Substitutions in a nanobody designed against a Bdellovibrionales histidine kinase

The target was a signal transduction histidine kinase subgroup 2 dimerisation and phosphoacceptor domain-containing protein from unclassified Bdellovibrionales.

Target sequence, possibly a single domain: MNKEFEDYILAEREFLHDISNHLVVISGMTSFVQSKLEENQSIDPKYLEKLGKAVKACEKLSQAVIERRSKIKSIQ

Starting nanobody, numbered sequentially along the chain: QVQLVETGGGLVQAGGSLRLSCAASGSTFSIHAMGWFRQAPGKEREFVATISWTEIVTYYADSVKGRFTISRDNGKNMVYLQMHSLKPEDTAIYYCAAAYGLALDNEGLYYYWGQGTQVTVSS

Co-folded model of the target and the binder:
Amino acid sequence: MNKEFEDYILAEREFLHDISNHLVVISGMTSFVQSKLEENQSIDPKYLEKLGKAVKACEKLSQAVIERRSKIKSIQ
Amino acid sequence: QVQLVETGGGLVQAGGSLRLSCAASGSTFSIHAMGWFRQAPGKEREFVATISWTEIVTYYADSVKGRFTISRDNGKNMVYLQMHSLKPEDTAIYYCAAAYGLALDNEGLYYYWGQGTQVTVSS
């Protein structure tokens, strides 16, 4: 057994945790800006659509990270 | 501003089921992540589940995974927590909360909170 394997699994968990933290920040800042721009009716709707696509991409990445973390946690 | 009101709490036998609802009012709800948290007497409030605005992300505390399901209806500004296989340790006040972006289990990122609904699971 396998300190090397355990060290690898821990490193992967830390990496995925760090990615998840960045995704939380990116999605939060983007969604906040999107919300404030929606309150301003002079903004071209096309710009709001692009912000929504960015948030959706962050959500897709976050889900993939969550699934990967769950698989790694099941290995222990 | 967003107001959140939880309903559906009550007394239920162990092994039973209950569905909590959260009604959101206010013009800025549409892009919020929504979460459920709970607080048992004498304990700290803890994360239960969250769902992103697009519904792509759902995330659960380990203690409820497989037993609870979070969902939302953005057309009605509603969030739901379907609870199955309830245990006495699920007894708590359940709170609905909203955040910008993903937030996940980060309680400090949830800015809007409901008043809570009591769930009591008896043996």

All structures were predicted, and every binding outcome was computed from their interfaces rather than measured.

The first variant combined S30Y in CDR1 with L109F in CDR3 and scored far below the starting design, which remained the running best. Binder S30 had made no consistent target contact, and L109 had only grazed target V24. Both substitutions added aromatic bulk, and the variant could not be placed reliably on the target. The sparse original contacts did not explain so large a loss.

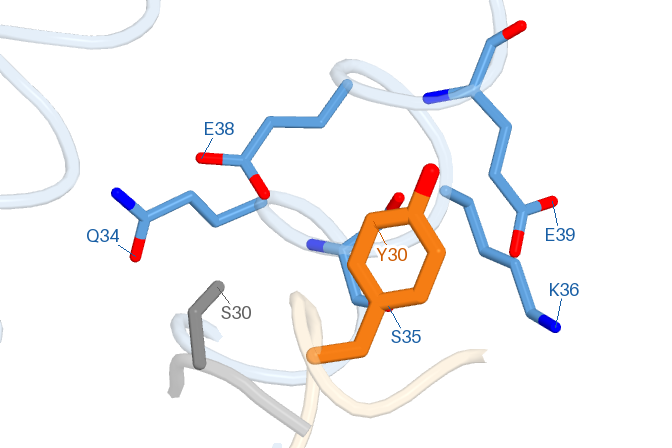
Binder S30Y overlaid on the earlier pose near target Q34, S35 and E38, with the old side chain gray, the new one orange and target residues blue. Only one of the repeated predictions is pictured each time, with dashes for its possible hydrogen bonds; the description keeps to bonds found in a majority of the models.

With I56V in CDR2 and L102I in CDR3, the nanobody was predicted to bind worse than the running best. Binder I56 had rested against target K56, E59 and K60. Binder L102 had packed against target V24, S27, E59 and S62 and formed a backbone hydrogen bond with that S27. No dependable pose emerged. Although both substitutions preserved hydrophobicity, valine is shorter and isoleucine branches nearer the backbone than leucine, so either may have fitted the helical surface less closely.

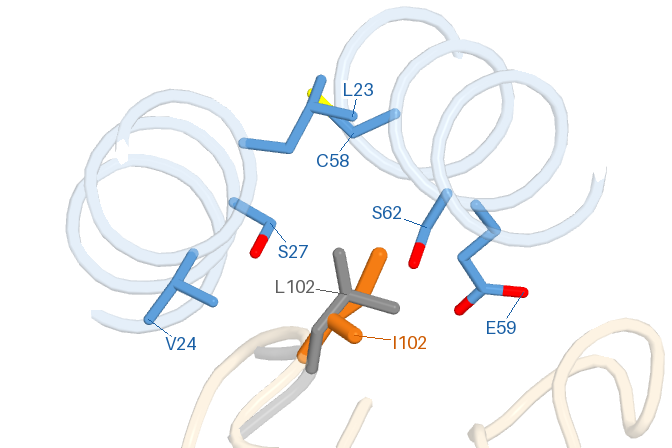
Binder L102I with target V24, S27, E59 and S62.

The pairing of E55G in CDR2 and N106D in CDR3 underperformed the running best in silico by a wide margin. Binder E55 had been in marginal contact with target E59, as had N106 with target V24, and the new binding geometry was uncertain. Glycine may have loosened CDR2, or aspartate may have put charge beside a nonpolar side chain, but such faint contacts established neither explanation.

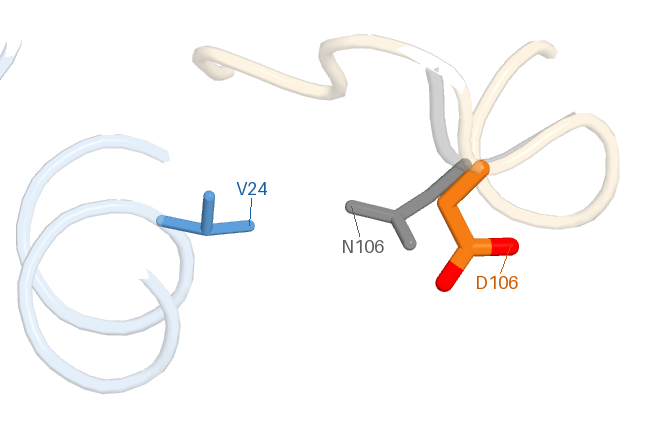
Binder N106D superimposed on the earlier pose beside target V24.

Predicted affinity was much lower than that of the running best for Y59F in CDR2 with L102S. Binder Y59 had leaned on target I66, while L102 had reached from target V24 and S27 across to E59 and S62. The variant had no trustworthy pose. Phenylalanine kept the ring, whereas serine gave up most of the leucine's nonpolar surface, a plausible cost that could not be separated from loss of the tyrosine hydroxyl.

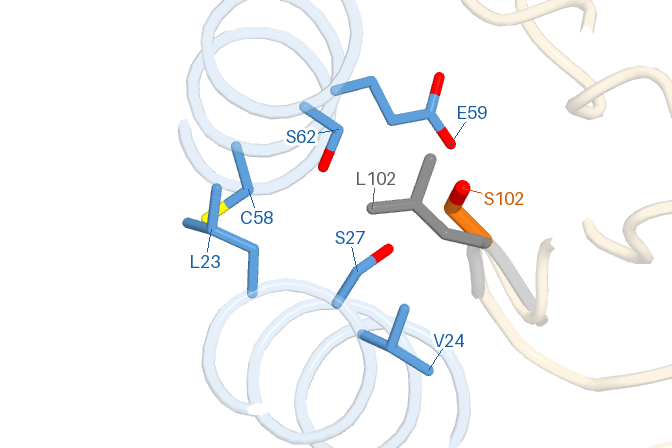
Binder L102S among target V24, S27, E59 and S62.

A variant carrying S30G and L102F was a far poorer predicted binder than the running best. Binder S30 had no regular contact to lose, although glycine could have made CDR1 more flexible. At binder position 102, a rigid ring may have been too large for the space leucine occupied between target S27 and S62. No reliable complex was available to check either idea.

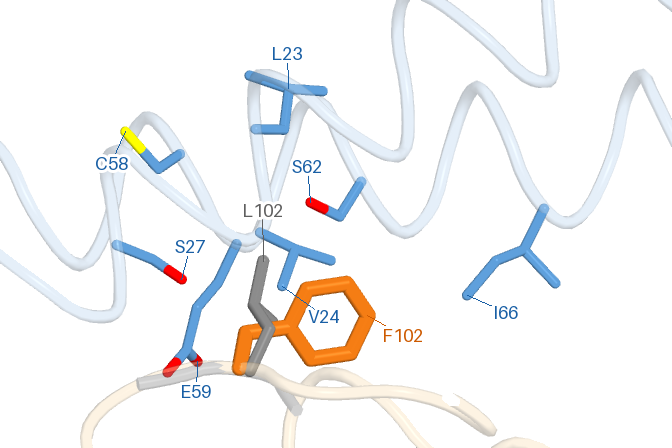
Binder L102F with target V24, S27, E59, S62 and I66.

Introducing Y59G together with Y100P in CDR3 gave a design that scored far below the running best. Binder Y59 had covered target I66, and Y100 had lain against target S31, F32 and S35. The new contacts could not be assigned. Removing both rings probably sacrificed packing at separate parts of the site, and proline may also have bent CDR3.

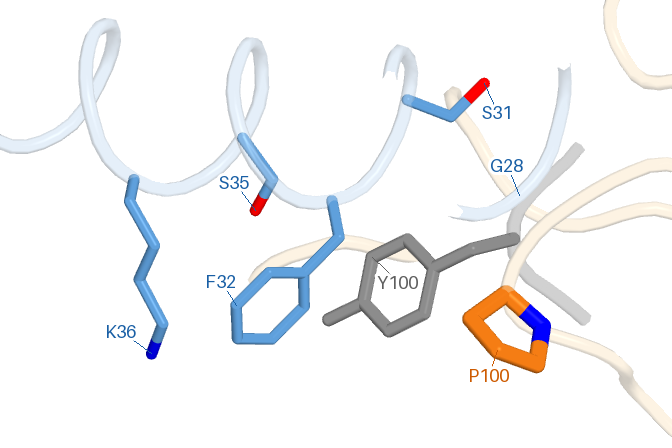
Binder Y100P with target S31, F32 and S35.

The CDR3 substitutions Y100W and A103P were together predicted to make binding much worse than in the running best. Binder Y100 had packed around target F32, while A103 had just brushed target V24. The variant's placement was unresolved. Tryptophan retained aromatic character but may have been too broad, or proline may have restricted the backbone next to binder L102.

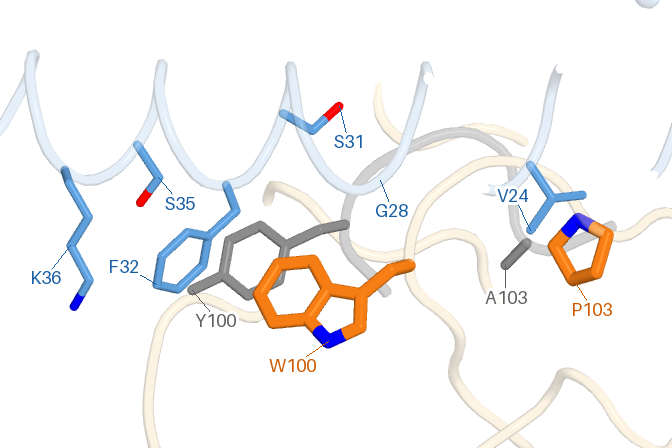
Binder Y100W and A103P with target V24, S31, F32 and S35.

Combining T54N in CDR2 with L104I in CDR3 left predicted affinity far lower than for the running best. Binder T54 had packed against target K56 and E59 and engaged E59 through side-chain and backbone hydrogen bonds. Binder L104 had contacted target V24. No convincing pose was found. Asparagine places its polar group farther out than threonine and may have suited the glutamate less well, though altered branching at binder position 104 could also have contributed.

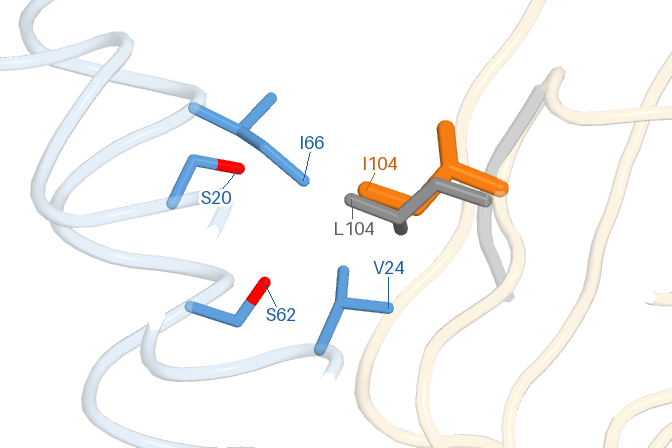
Binder L104I laid over the earlier pose with target S20, V24, S62 and I66.

The variant with T54G and, in CDR3, G101K strongly underperformed the running best in silico. Glycine removed the threonine side chain that had engaged target E59. Binder G101 had skimmed target S27, G28 and S31, where a close approach to the helix probably left little room for lysine. The complex was too uncertain to distinguish these effects.

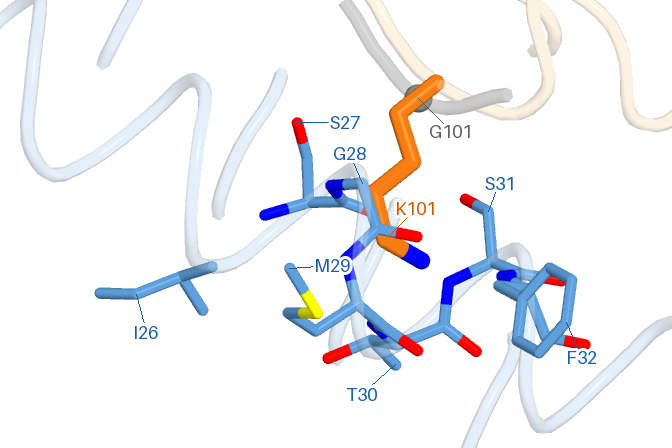
Binder G101K overlaid on the earlier pose near target S27, G28 and S31.

With W53Q in CDR2 and Y111H in CDR3, the nanobody was predicted to bind better than the running best, and both substitutions were carried forward. Binder W53 had made only glancing contact with target E59. In its place, Q53 hydrogen-bonded to target Q34, packed against target V55 and formed a backbone hydrogen bond with E59. A slender side chain with a terminal amide plausibly suited this partly polar patch better than a bulky indole. Binder position 111 had no persistent target contact before or after, but its contribution was not isolated. The gain came even though binder L102 and L104 lost their packing against target V24.

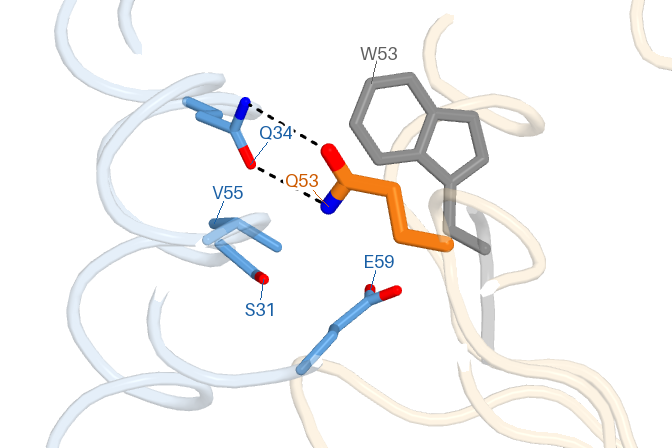
Binder W53Q with target S31, Q34, V55 and E59.

Adding T28L in CDR1 and Y100H produced a variant that scored below the new running best. Binder T28 had contacted target S35, whereas L28 lay against target E38. Binder H100 made a backbone hydrogen bond with target S31 but lacked the tyrosine's packing against S31, F32 and S35. The smaller, more polar ring may have covered this helical face less effectively, although the CDR1 change could have shared the cost.

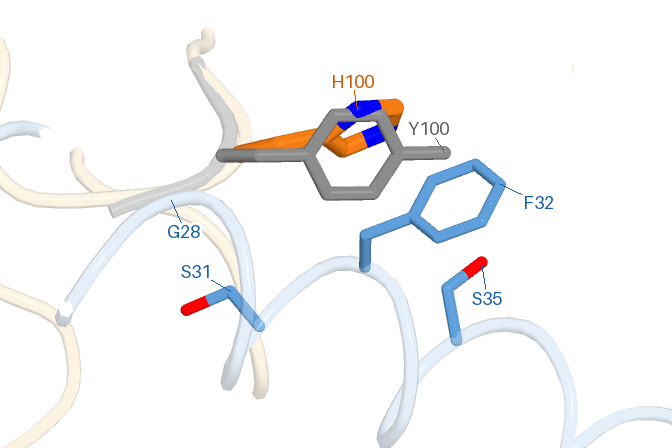
Binder Y100H with target G28, S31, F32 and S35.

The adjacent CDR2 substitutions T54N and E55K made a much poorer predicted binder than the running best. Binder T54 had hydrogen-bonded to target E59, which binder E55 had scarcely reached. Lysine might have been expected to complement that glutamate, yet no credible pose resulted. Both variants containing T54N had now fared badly, consistent with a poor fit for asparagine, though neither tested it alone.

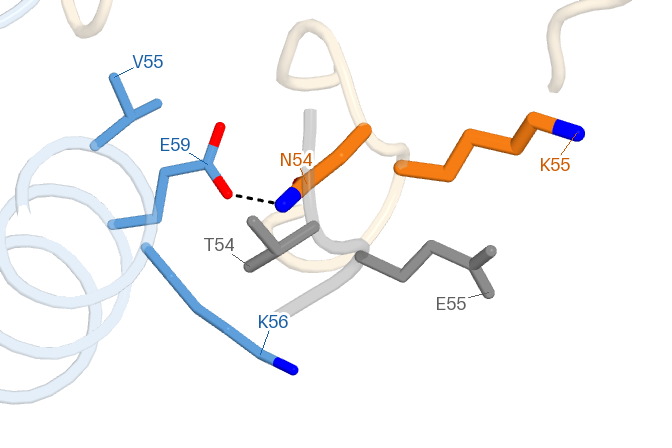
Binder T54N and E55K with target V55, K56 and E59.

For Y100L with G101Q, predicted affinity was far lower than for the running best. Binder Y100 had covered target S31, F32 and S35, and in this background G101 had formed a backbone hydrogen bond with S31. The variant's contacts were indeterminate. Leucine lacked the flat ring, and glutamine added bulk where the loop met the helix, so either could have disturbed the fit.

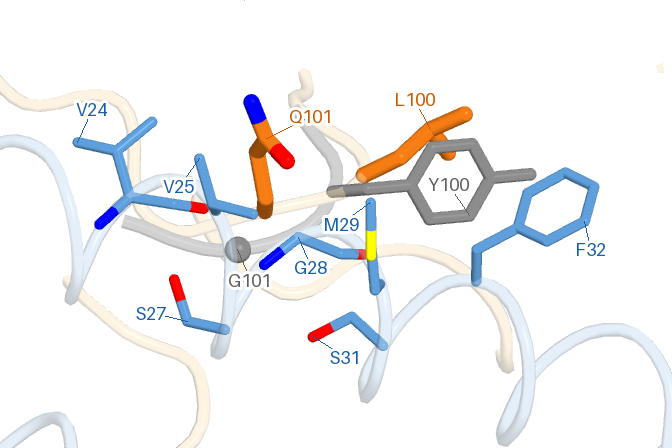
Binder Y100L and G101Q superimposed on the earlier pose with target S27, G28, S31 and F32.

A variant bearing I31T in CDR1 and T54S outperformed the running best in silico and replaced it. Binder T31 preserved the isoleucine's packing against target Q34 and S35 and added a hydrogen bond to S35. Threonine is branched like isoleucine, and its hydroxyl plausibly matched these polar neighbors better. Binder S54 kept the backbone hydrogen bond with target E59 but lost the side-chain bond and the packing against target K56 and E59. Those contacts thus appeared dispensable here, although whether serine helped or was merely tolerated remained unknown.

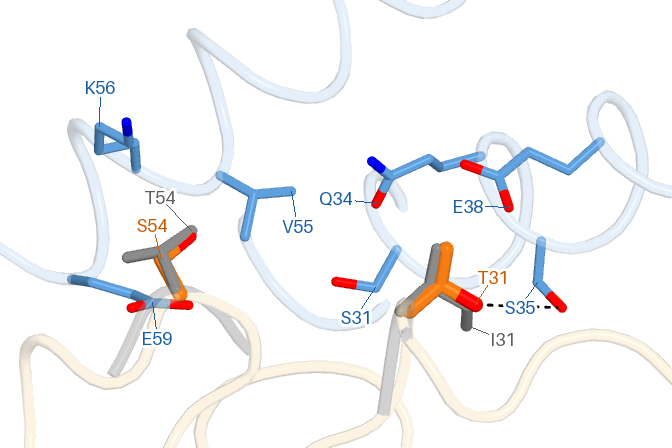
Binder I31T and T54S with target Q34, S35, K56 and E59.

On that background, I56V with G101P scored far below the running best. Binder I56 had packed against target K56, E59 and K60, whose long side chains offer nonpolar stems beneath their charges, and G101 had lightly touched target S27, G28 and S31. No pose could be trusted. Valine may have covered less of those stems, while proline may have excluded a backbone shape available to glycine.

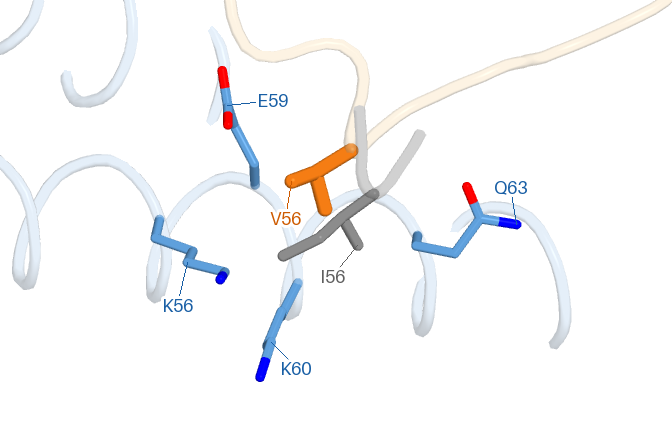
Binder I56V with target K56, E59, K60 and Q63.

The nanobody containing S52P in CDR2 and G101F was predicted to bind far worse than the running best. Binder S52 had both packed against and hydrogen-bonded to target E59, and proline has no donor for such a bond. Phenylalanine at binder position 101 probably crowded the helix around target G28, in line with the other replacements of this glycine. Both explanations remained inferences because the variant lacked a well-defined pose.

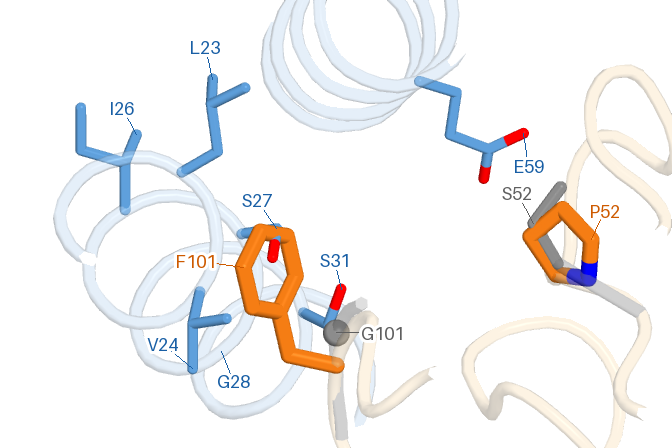
Binder G101F and S52P laid over the earlier pose with target S27, G28, S31 and E59.

Together, Y100D and L102R greatly underperformed the running best in silico. Binder Y100 had lain across target G28, S31, F32 and S35. Binder L102 had nestled among target S27, C58, E59 and S62, with a backbone hydrogen bond to that S27. The new arrangement could not be determined. Burying charged groups at these packing positions was probably costly, even with target E59 near enough to be a possible partner for arginine.

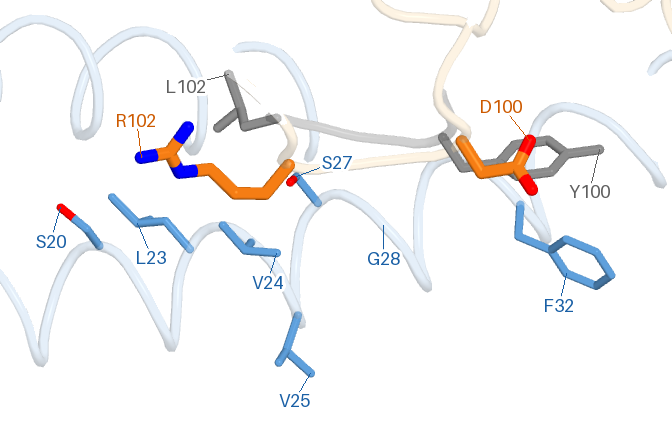
Binder L102R and Y100D overlaid on the earlier pose with target L23, V24, S27, G28 and F32.

The combination of Q53N and L104H was a poorer predicted binder than the running best. In that design, binder Q53 had hydrogen-bonded to target S31 and Q34 and packed against target V55. Asparagine, shorter by one methylene, only grazed target V55 and E59, suggesting that the amide needed glutamine's reach. Binder H104 gained a hydrogen bond to target S62, where leucine had merely brushed S62 and I66. Elsewhere, binder S54 gained a hydrogen bond to target E59, and L102 gained packing against target L23 and V24. These additions apparently did not offset the losses, which also included the bond from binder T31 to target S35, the packing of binder Y59 against target I66 and the salt bridge from framework D62 to target K73.

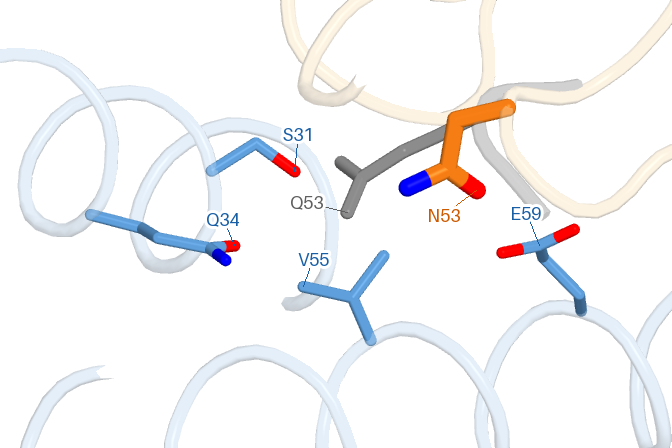
Binder Q53N with target S31, Q34, V55 and E59.

With S27I in CDR1 and S52V, predicted affinity was much lower than for the running best. Binder S27 had hydrogen-bonded to target E39, whereas I27 made no lasting contact. Binder V52 still packed against target E59 but lacked the serine's hydrogen bond. Binder Q53 also lost its bond to target S31 and its packing against target V55. New packing appeared between binder T28 and target E38 and between binder L102 and target L23, along with a hydrogen bond from binder S54 to target E59. Each substitution had removed a hydroxyl paired with a glutamate, a likely reason for the decline, though their shares were unknown.

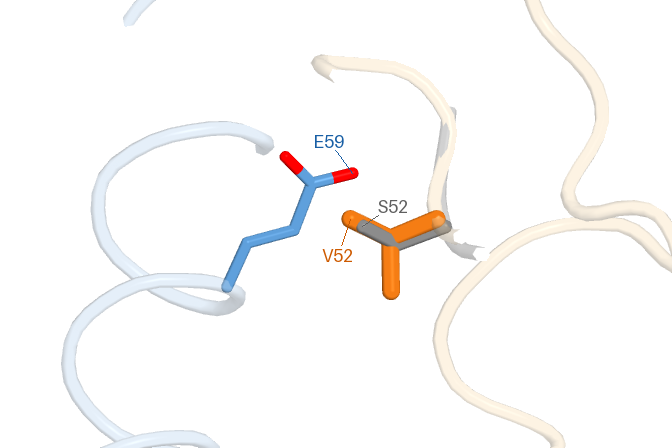
Binder S52V beside target E59.

The best design overall carried I31T, W53Q, T54S and Y111H. It was predicted to bind far better than the starting nanobody, and its interface was modelled with moderate confidence.

Final sequence: QVQLVETGGGLVQAGGSLRLSCAASGSTFSTHAMGWFRQAPGKEREFVATISQSEIVTYYADSVKGRFTISRDNGKNMVYLQMHSLKPEDTAIYYCAAAYGLALDNEGLYHYWGQGTQVTVSS

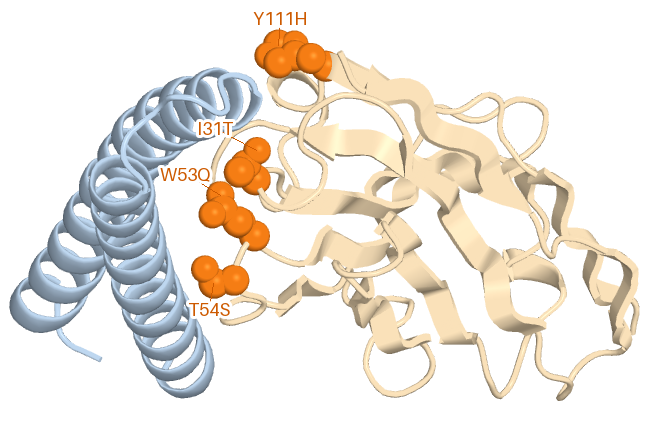
The whole final complex, with the target pale blue, the binder pale orange and side chains that differ from the start as orange spheres.

Because every variant carried two substitutions, the preferences at single positions were inferred. In CDR1 and CDR2, the predictions favored polar side chains that could reach hydrogen-bond partners on the target helices. Binder S27 paired with target E39, T31 with target S35, and Q53 with target S31 and Q34. Target E59 was the focus of CDR2, engaged by binder S52 and through backbone hydrogen bonds involving Q53 and the small S54. Binder I56 and V57 added nonpolar packing around that glutamate, while binder Y59 against target I66 and the acidic binder D62 opposite target K73 extended the interface.

In CDR3, the predictions favored tyrosine at binder position 100 over target G28, S31, F32 and S35, glycine at 101 close to the helix, and leucine at 102 between target S27 and S62. Every variant that altered this segment scored below its running best, even when the replacement was chemically similar. The changes to avoid, on this computed evidence, were adding a side chain at binder position 101, reshaping or charging 100 and 102, shortening Q53 or I56, placing asparagine or glycine at 54, and removing the hydroxyls that faced target E39 and E59.